# Reading a nanobody interface on a Rhizobium DUF7007 protein

The target is a DUF7007 domain-containing protein from Rhizobium, and the sequence used here may be just one domain of it.

Target sequence: MAVIYADGIVFHMTSGHGGLHLSADRNTKVHPLLRKDTPWYEEDCEWTIVAVTFPDLFTAYERSMAEKTVRNIWPYAWEMIHGCVLAEGESWAKDRRAFD

Its site brings together strands near the N-terminus, helical segments and adjoining loops. The binder is a 122-residue nanobody, numbered sequentially along its chain.

Starting design: QVQLQESGGGLVQAGGSLRLSCAASGTISSINFTGWYRQAPGKERELVAGIFPFGLTYYADSVKGRFTISRDNAKNTVYLQMNSLKPEDTAVYYCAVLDRERSLDLDDPDYWGQGTQVTVSS

Folding the sequences together gives this model.
Amino acid sequence: MAVIYADGIVFHMTSGHGGLHLSADRNTKVHPLLRKDTPWYEEDCEWTIVAVTFPDLFTAYERSMAEKTVRNIWPYAWEMIHGCVLAEGESWAKDRRAFD
Amino acid sequence: QVQLQESGGGLVQAGGSLRLSCAASGTISSINFTGWYRQAPGKERELVAGIFPFGLTYYADSVKGRFTISRDNAKNTVYLQMNSLKPEDTAVYYCAVLDRERSLDLDDPDYWGQGTQVTVSS
């Protein structure tokens, strides 16, 4: 199964798993702190990287969930990209690291 | 073009369960979102639950914890499992899909099924 989001951005479902494939040109638009070494962004949480990079290709609900997910899972990247410091309770991964 | 066929509605006692099915056919590679909407008499149609290609789900607050949406890609079918049904769940339930080539507005899906009646008696 394939769903075309845009030129160079295609969702593929393989047996038991799926992901977004970005062309080389599209992948260069992903912020370096979030960019994958491969063209594949996994369906479980990595799709959110694509959604924050190309928000006009996604619904408002998807954009809201993607921002929350990126903030929660990749708080360092979020802070560097937005020039901010996330507070307690604003990121699962940051809160977890504070206990380590 | 996408055709949607709903089934599984009916009459059920409060506290009971029903499972709705939405079978899709036609040009399904363009579907961005499949949702279940409901409309009770005298009320506006509302989005109840939905699912995106990569598995993200949406639920209205009124059904969270009671309804579960799922998808069988092999059958091109989306299911809505409705548990702990209440009289206020009584409505015609519609399956609808959003075609990314037309709109990204969840309140304005592009293709609709015929609807299936769900009646929950007290």

Every structure and effect described here comes from computation, with nothing measured. Each mutant is built on, and compared with, the best design so far, called the template.

## 1. Position 53

The binder bearing P to S at position 53 is predicted to underperform the template. Its P53, in CDR2, rests against target F11, and the mutant has no reliable pose. Serine is more polar and flexible than proline, so it may weaken both that nonpolar contact and the loop's shape.

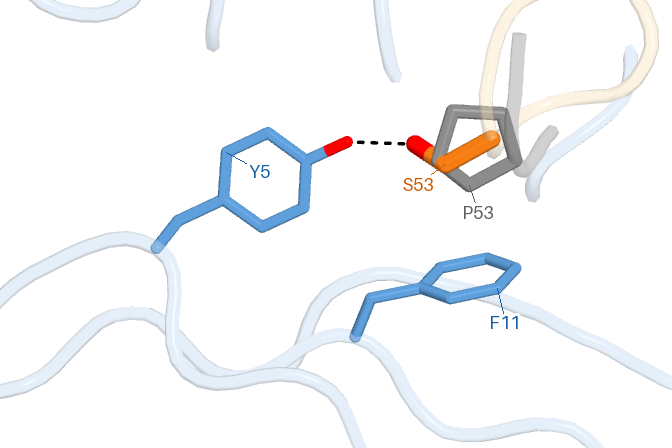
P to S at position 53 near target Y5 and F11, with the old side chain gray, the new one orange and target residues blue, as in all close-ups. Only one of the repeated predictions is pictured each time, with dashes for its possible hydrogen bonds; the text goes by what most predictions agree on, which may be fewer bonds.

## 2. Positions 56 and 104

Against the target, L to I at position 56 with L to D at position 104 makes for a far worse predicted binder. In CDR2, L56 nestles among target W47, Y61, E62 and M65, while L104 in CDR3 touches target T59. The mutant cannot be placed with confidence. Isoleucine's earlier branching, aspartate's charge or both could be responsible.

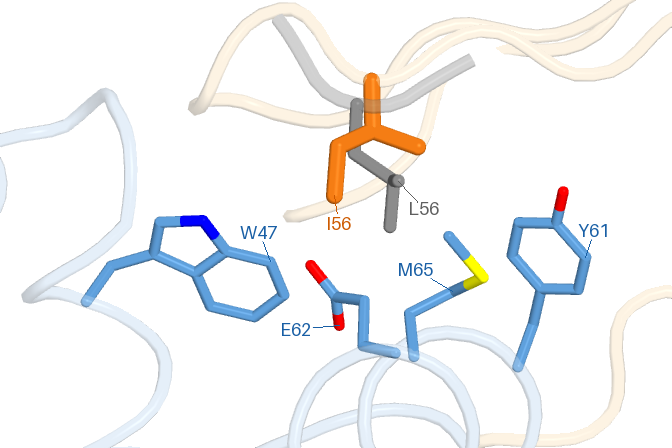
L to I at position 56, beside target W47, Y61, E62 and M65.

## 3. Positions 28 and 30

Were the binder to take on I to T at position 28 and S to I at position 30, the predicted result would be improved binding. Neither original CDR1 residue has a steady partner. Now T28 and the binder's I31 reach target M1, and its R100 forms a salt bridge with target E62, although I30 makes no lasting contact. The loop may be settling differently, but neither mutation can take sole credit. This mutant becomes the template.

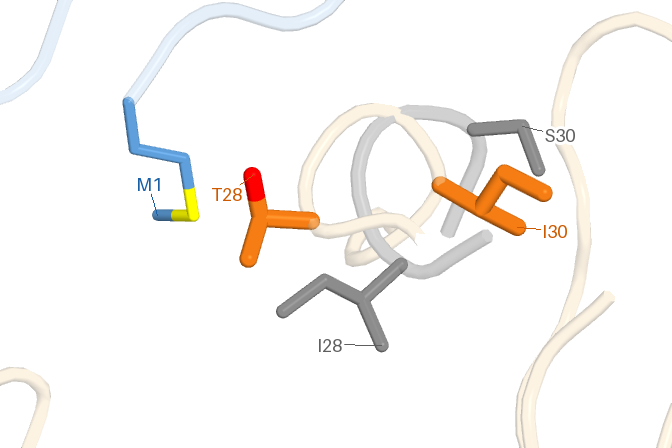
I to T at position 28 and S to I at position 30, with target M1.

## 4. Positions 29 and 54

For the mutant with S to L at position 29 and F to M at position 54, predicted affinity holds about steady. Position 29 stays off the target, and M54 keeps F54's partners: target Y5, F11, L20, E43 and W47. The binder's I30 and F52 gain contacts, while I31 and P53 lose theirs and the R100 salt bridge disappears. These changes may cancel out, and the template stays.

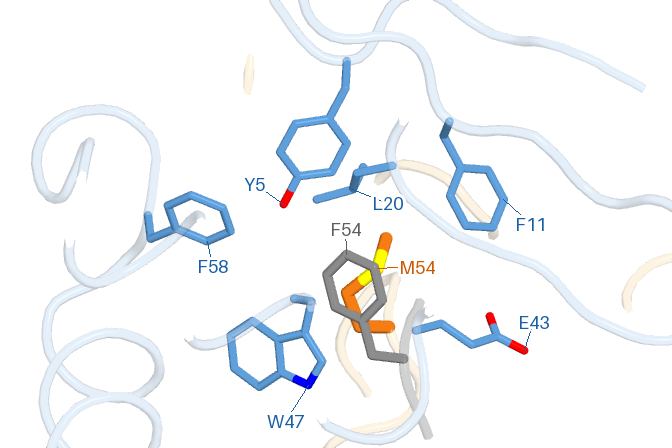
F to M at position 54, among target Y5, F11, L20, E43, W47 and F58.

## 5. Positions 58 and 100

Should Y to R at position 58 and R to Y at position 100 be adopted, the target is expected to be held much more weakly. The binder's Y58 lies against target Y61. Its R100 hydrogen-bonds to target Y5 and the L57 backbone, besides pairing with E62. No dependable pose emerges, possibly because the swap removes both an aromatic contact and a charge pair.

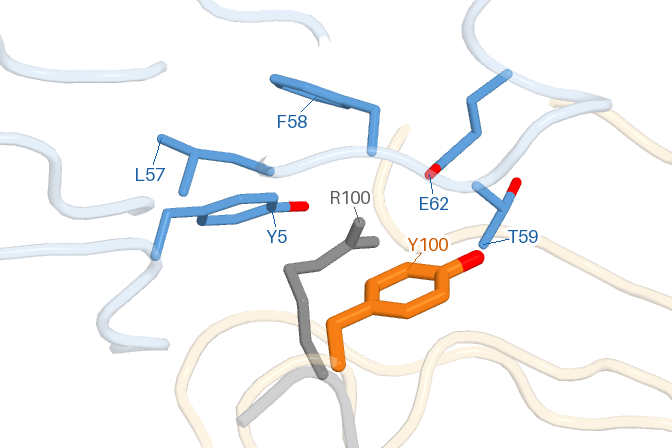
R to Y at position 100, overlaid on the template's pose near target Y5, L57 and E62.

## 6. Position 106

L to I at position 106, within CDR3, has a roughly neutral predicted influence on binding. Both side chains touch target T59, suggesting that either shape fits. The binder's I31 picks up target F11 and its F52 picks up T59, while R100 loses its hydrogen bond to target Y5. The template keeps leucine.

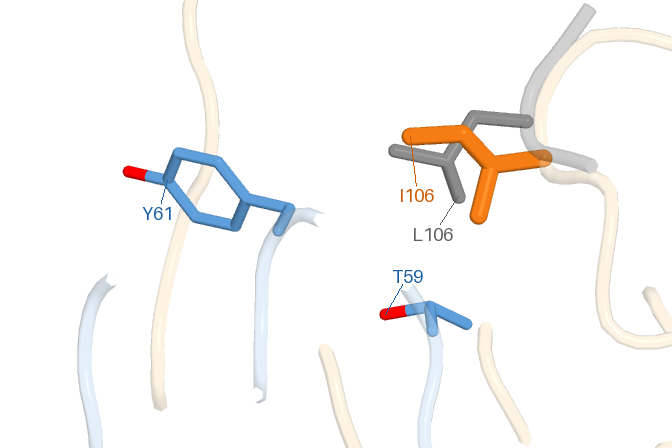
L to I at position 106, beside target T59 and Y61.

## 7. Positions 54 and 56

The binder bearing F to Q at position 54 and L to Y at position 56 is predicted to fall far short of the template. Both original residues contact target W47 within a largely nonpolar patch, and the mutant has no trustworthy pose. Glutamine may be too polar here, or tyrosine too bulky.

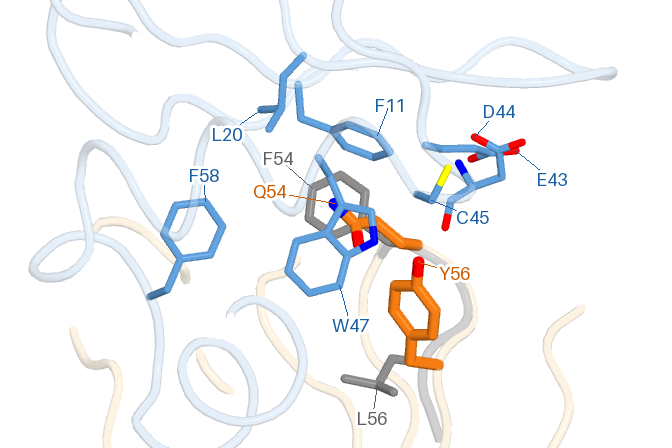
F to Q at position 54 and L to Y at position 56, overlaid on the template's pose near target F11, L20, E43 and W47.

## 8. Positions 31 and 56

I to F at position 31 with L to I at position 56 makes for a much poorer predicted binder, with no convincing placement. In the template, I31 touches target M1, and L56 meets target W47, Y61 and M65. Isoleucine at 56 also features in mutant 2, which casts suspicion on its shape, but it is never tested alone.

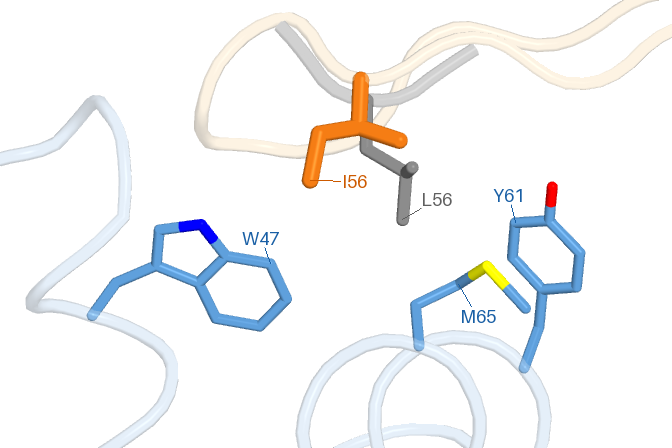
L to I at position 56, overlaid on the template's pose with target W47, Y61 and M65.

## 9. Positions 28 and 54

Were the binder to take on T to D at position 28 and F to D at position 54, a large loss of binding would be expected. T28 contacts target M1, and F54 sits among aromatic rings near target E43. The mutant's pose is uncertain. Aspartate at 54 would have to shed water and approach a like charge, though the mutation at 28 may also contribute.

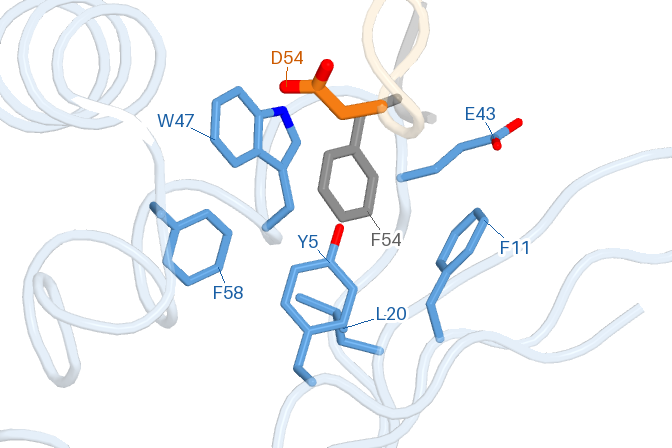
F to D at position 54, overlaid on the template's pose among target Y5, F11, E43 and W47.

## 10. Position 54

For the mutant with F to R at position 54, predicted affinity declines sharply, and no reliable pose is found. Arginine might in principle pair with target E43. However, F54 also contacts target Y5, F11, L20 and W47, a setting that probably suits a long, charged side chain poorly.

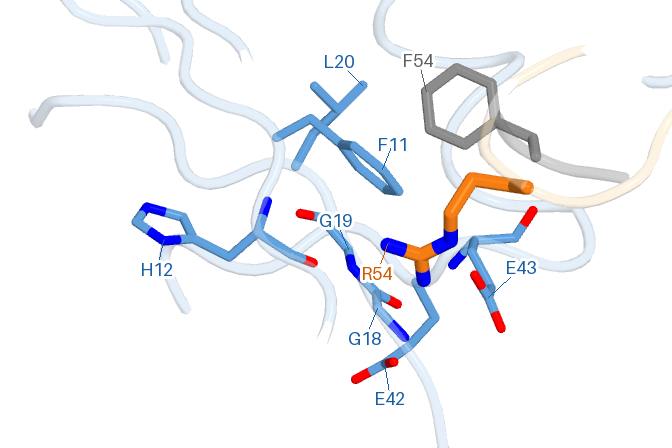
F to R at position 54, overlaid on the template's pose near target F11, L20, E42 and E43.

## 11. Positions 104 and 106

Should L to V at position 104 and L to Y at position 106 be adopted, the modelled grip becomes far weaker. The binder's L104 spans target L57, F58 and T59, and its L106 also touches T59. The mutant finds no clear seat. Valine may be too short, or tyrosine may crowd the surface.

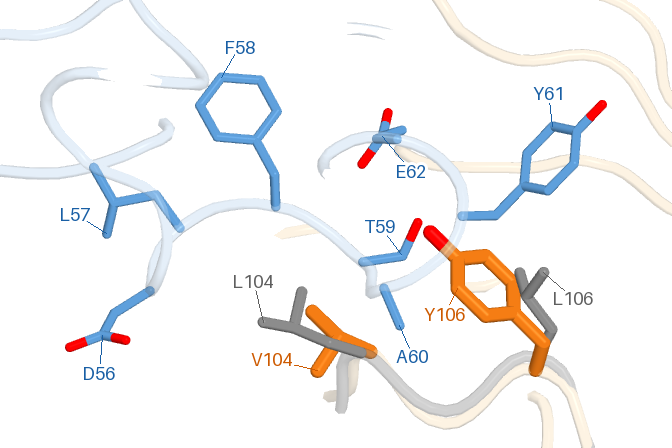
L to V at position 104 and L to Y at position 106, overlaid on the template's pose along target D56 to E62.

## 12. Position 54

F to M at position 54 favors binding in the prediction. M54 keeps target F11, E43 and W47 but gives up Y5 and L20. The binder's P53 gains target V3, while I31 loses target M1 and R100 its hydrogen bond to target Y5.

These contacts don't explain the gain, though a flexible, nonpolar side chain may fit more comfortably. The comparison with mutant 4 suggests that leucine at 29 offsets the benefit there. This mutant becomes the template.

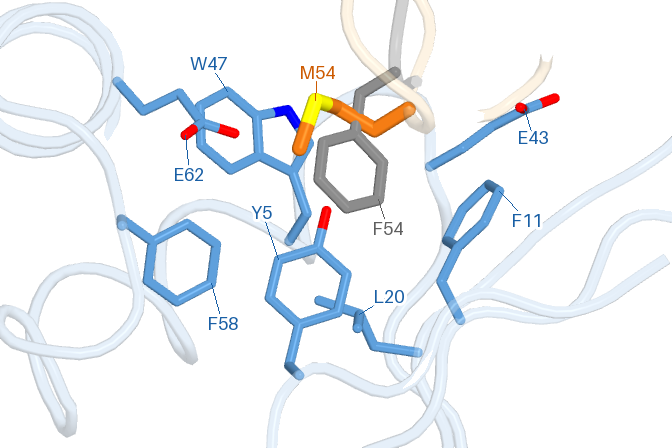
F to M at position 54, among target Y5, F11, L20, E43 and W47.

## 13. Position 104

The binder bearing L to H at position 104 is predicted to do worse than the template. Histidine keeps target F58 and T59 but loses L57, even as the binder's L106 gains target Y61. A flat, polar ring probably covers this stretch less well than leucine.

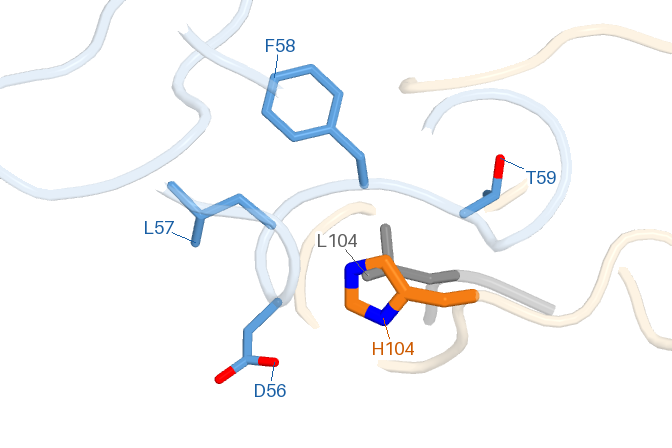
L to H at position 104, beside target D56, L57, F58 and T59.

## 14. Position 52

Against the target, F to L at position 52 makes for a far worse predicted binder. F52, in CDR2, bridges target T59, Y61 and E62, whereas leucine reaches only the last two. Since leucine is also nonpolar, the ring's size and flat face appear to matter.

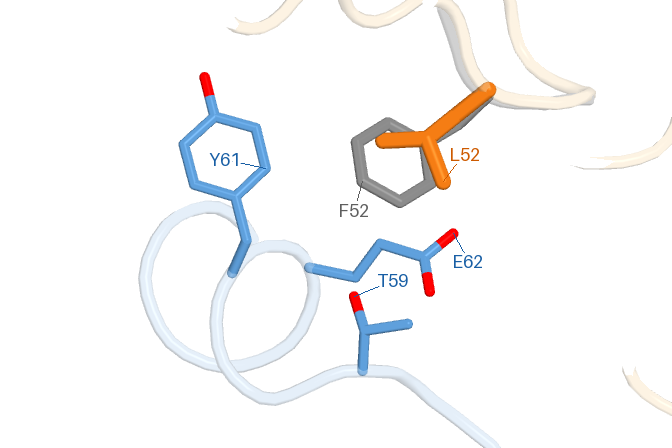
F to L at position 52, beside target T59, Y61 and E62.

## 15. Positions 52 and 54

Were the binder to take on F to N at position 52 and M to N at position 54, predicted binding would drop steeply. No credible pose remains. Small polar amides replace the side chains facing target Y61 and W47, probably stripping away much of CDR2's nonpolar surface.

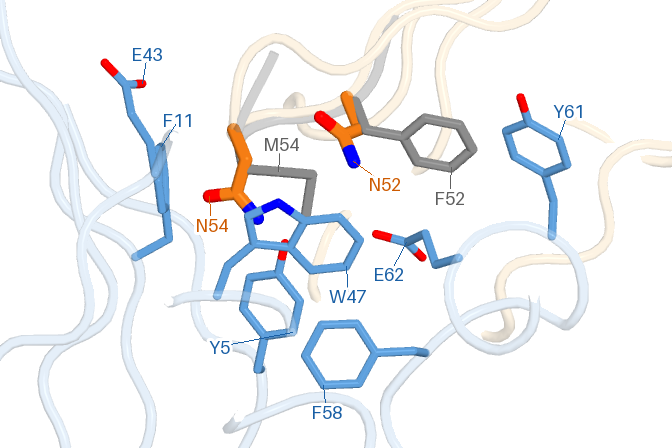
F to N at position 52 and M to N at position 54, overlaid on the template's pose near target F11, W47, Y61 and E62.

## 16. Positions 52 and 104

For the mutant with F to L at position 52 and L to F at position 104, computed affinity falls heavily, and the pose is unreliable. Both original residues touch target T59, but trading their places does not preserve the fit. Leucine at 52 is already costly alone, so this says little about phenylalanine at 104.

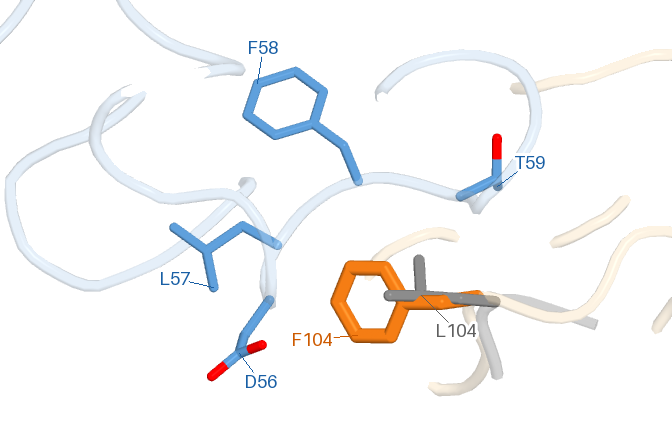
L to F at position 104, beside target D56, L57, F58 and T59.

## 17. Positions 58 and 100

Should Y to M at position 58 and R to V at position 100 be adopted, a much looser hold is predicted. The binder's Y58 meets target Y61, and R100 now only leans against target Y5. The mutant has no well-supported pose. As in mutant 5, the ring at 58 is lost, but its effect cannot be separated from the mutation at 100.

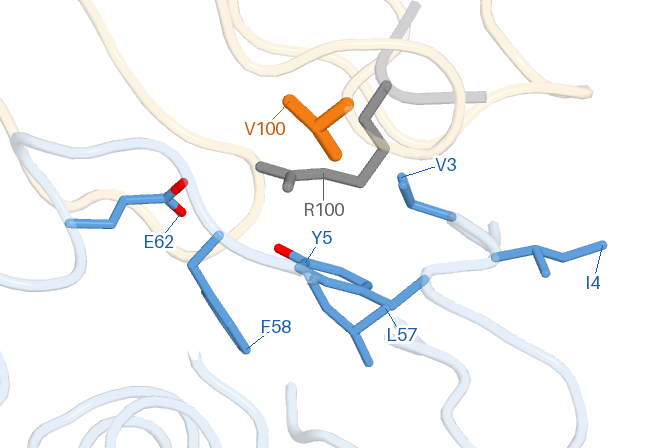
R to V at position 100, overlaid on the template's pose near target I4, Y5, L57 and E62.

## 18. Positions 32 and 100

N to H at position 32 with R to S at position 100 is predicted to favor binding. N32, in CDR1, has no steady partner, whereas H32 contacts target Y5, F58 and E62 and hydrogen-bonds to E62. S100 trades arginine's contact with target Y5 for a hydrogen bond to the target's I4 backbone, and the binder's L106 gains target Y61.

Histidine offers both a ring and a hydrogen bond, and the smaller serine may make room for it. The pair shares the credit and enters the template.

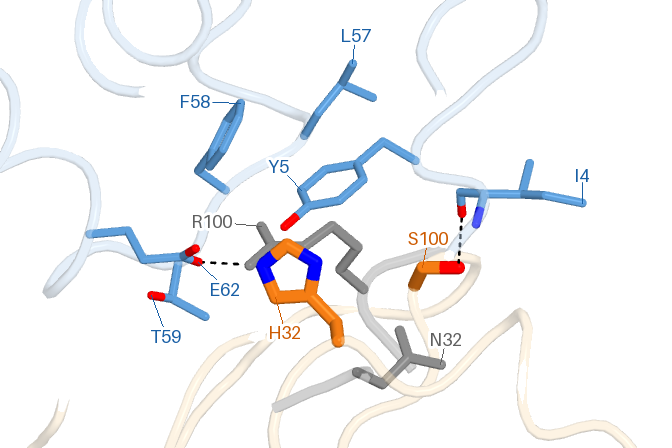
N to H at position 32 and R to S at position 100, with the old binder overlaid on the new pose near target I4, Y5, F58 and E62.

## 19. Positions 29 and 54

The binder bearing S to N at position 29 and M to P at position 54 is predicted to trail the template badly. S29 touches target I4 and makes a backbone-to-backbone hydrogen bond with it, both lost with N29. P54 keeps target W47 and meets E62, but loses F11 and E43. The pose shifts, and the binder's H32, F52 and L106 each lose a contact. Proline may distort CDR2, though either mutation could contribute.

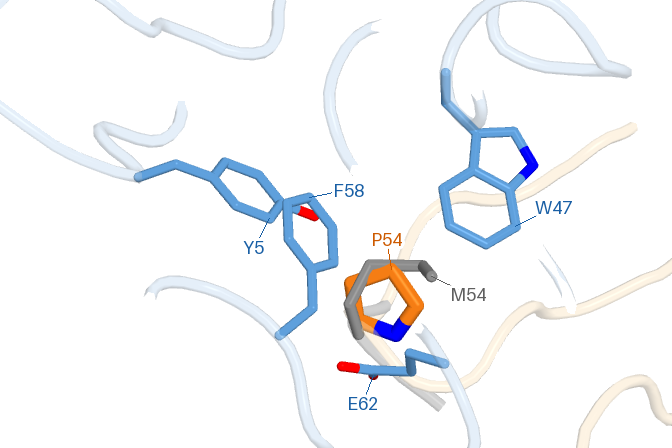
M to P at position 54, with the old binder overlaid on the new pose near target Y5, W47, F58 and E62.

## What this target wants

Mutant 18 is the best design, with a confident modelled interface and far better predicted binding than the start. It carries T28, I30, H32, M54 and S100.

Final design: QVQLQESGGGLVQAGGSLRLSCAASGTTSIIHFTGWYRQAPGKERELVAGIFPMGLTYYADSVKGRFTISRDNAKNTVYLQMNSLKPEDTAVYYCAVLDSERSLDLDDPDYWGQGTQVTVSS

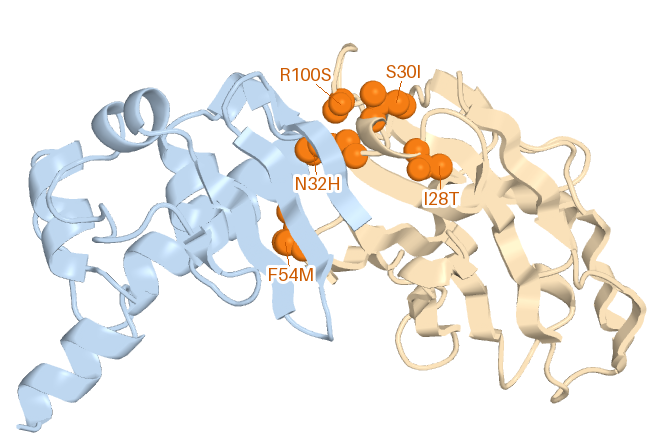
The final complex, with the target pale blue, the binder pale orange and side chains that differ from the start as orange spheres.

The predictions favor a largely nonpolar CDR2: an aromatic F52 across target T59, Y61 and E62, P53 against target V3, Y5 and F11, and a flexible M54 between target F11, E43 and W47. The binder's L56 and Y58 flank target Y61 and look worth keeping, though neither is mutated alone.

In CDR3, they favor leucine at 104 along target L57 to T59, and leucine or isoleucine at 106. The polar contacts of the best design are specific: binder H32 bonds to target E62, while the binder's small S100 and the backbone of its S29 bond to the target's I4 backbone.

The clearest things to avoid, according to the predictions, are leucine at 52, serine at 53, arginine at 54 and histidine at 104. Evidence from paired mutations also cautions against polar residues or proline at 54, reshaping 56, removing the ring at 58 and enlarging 29.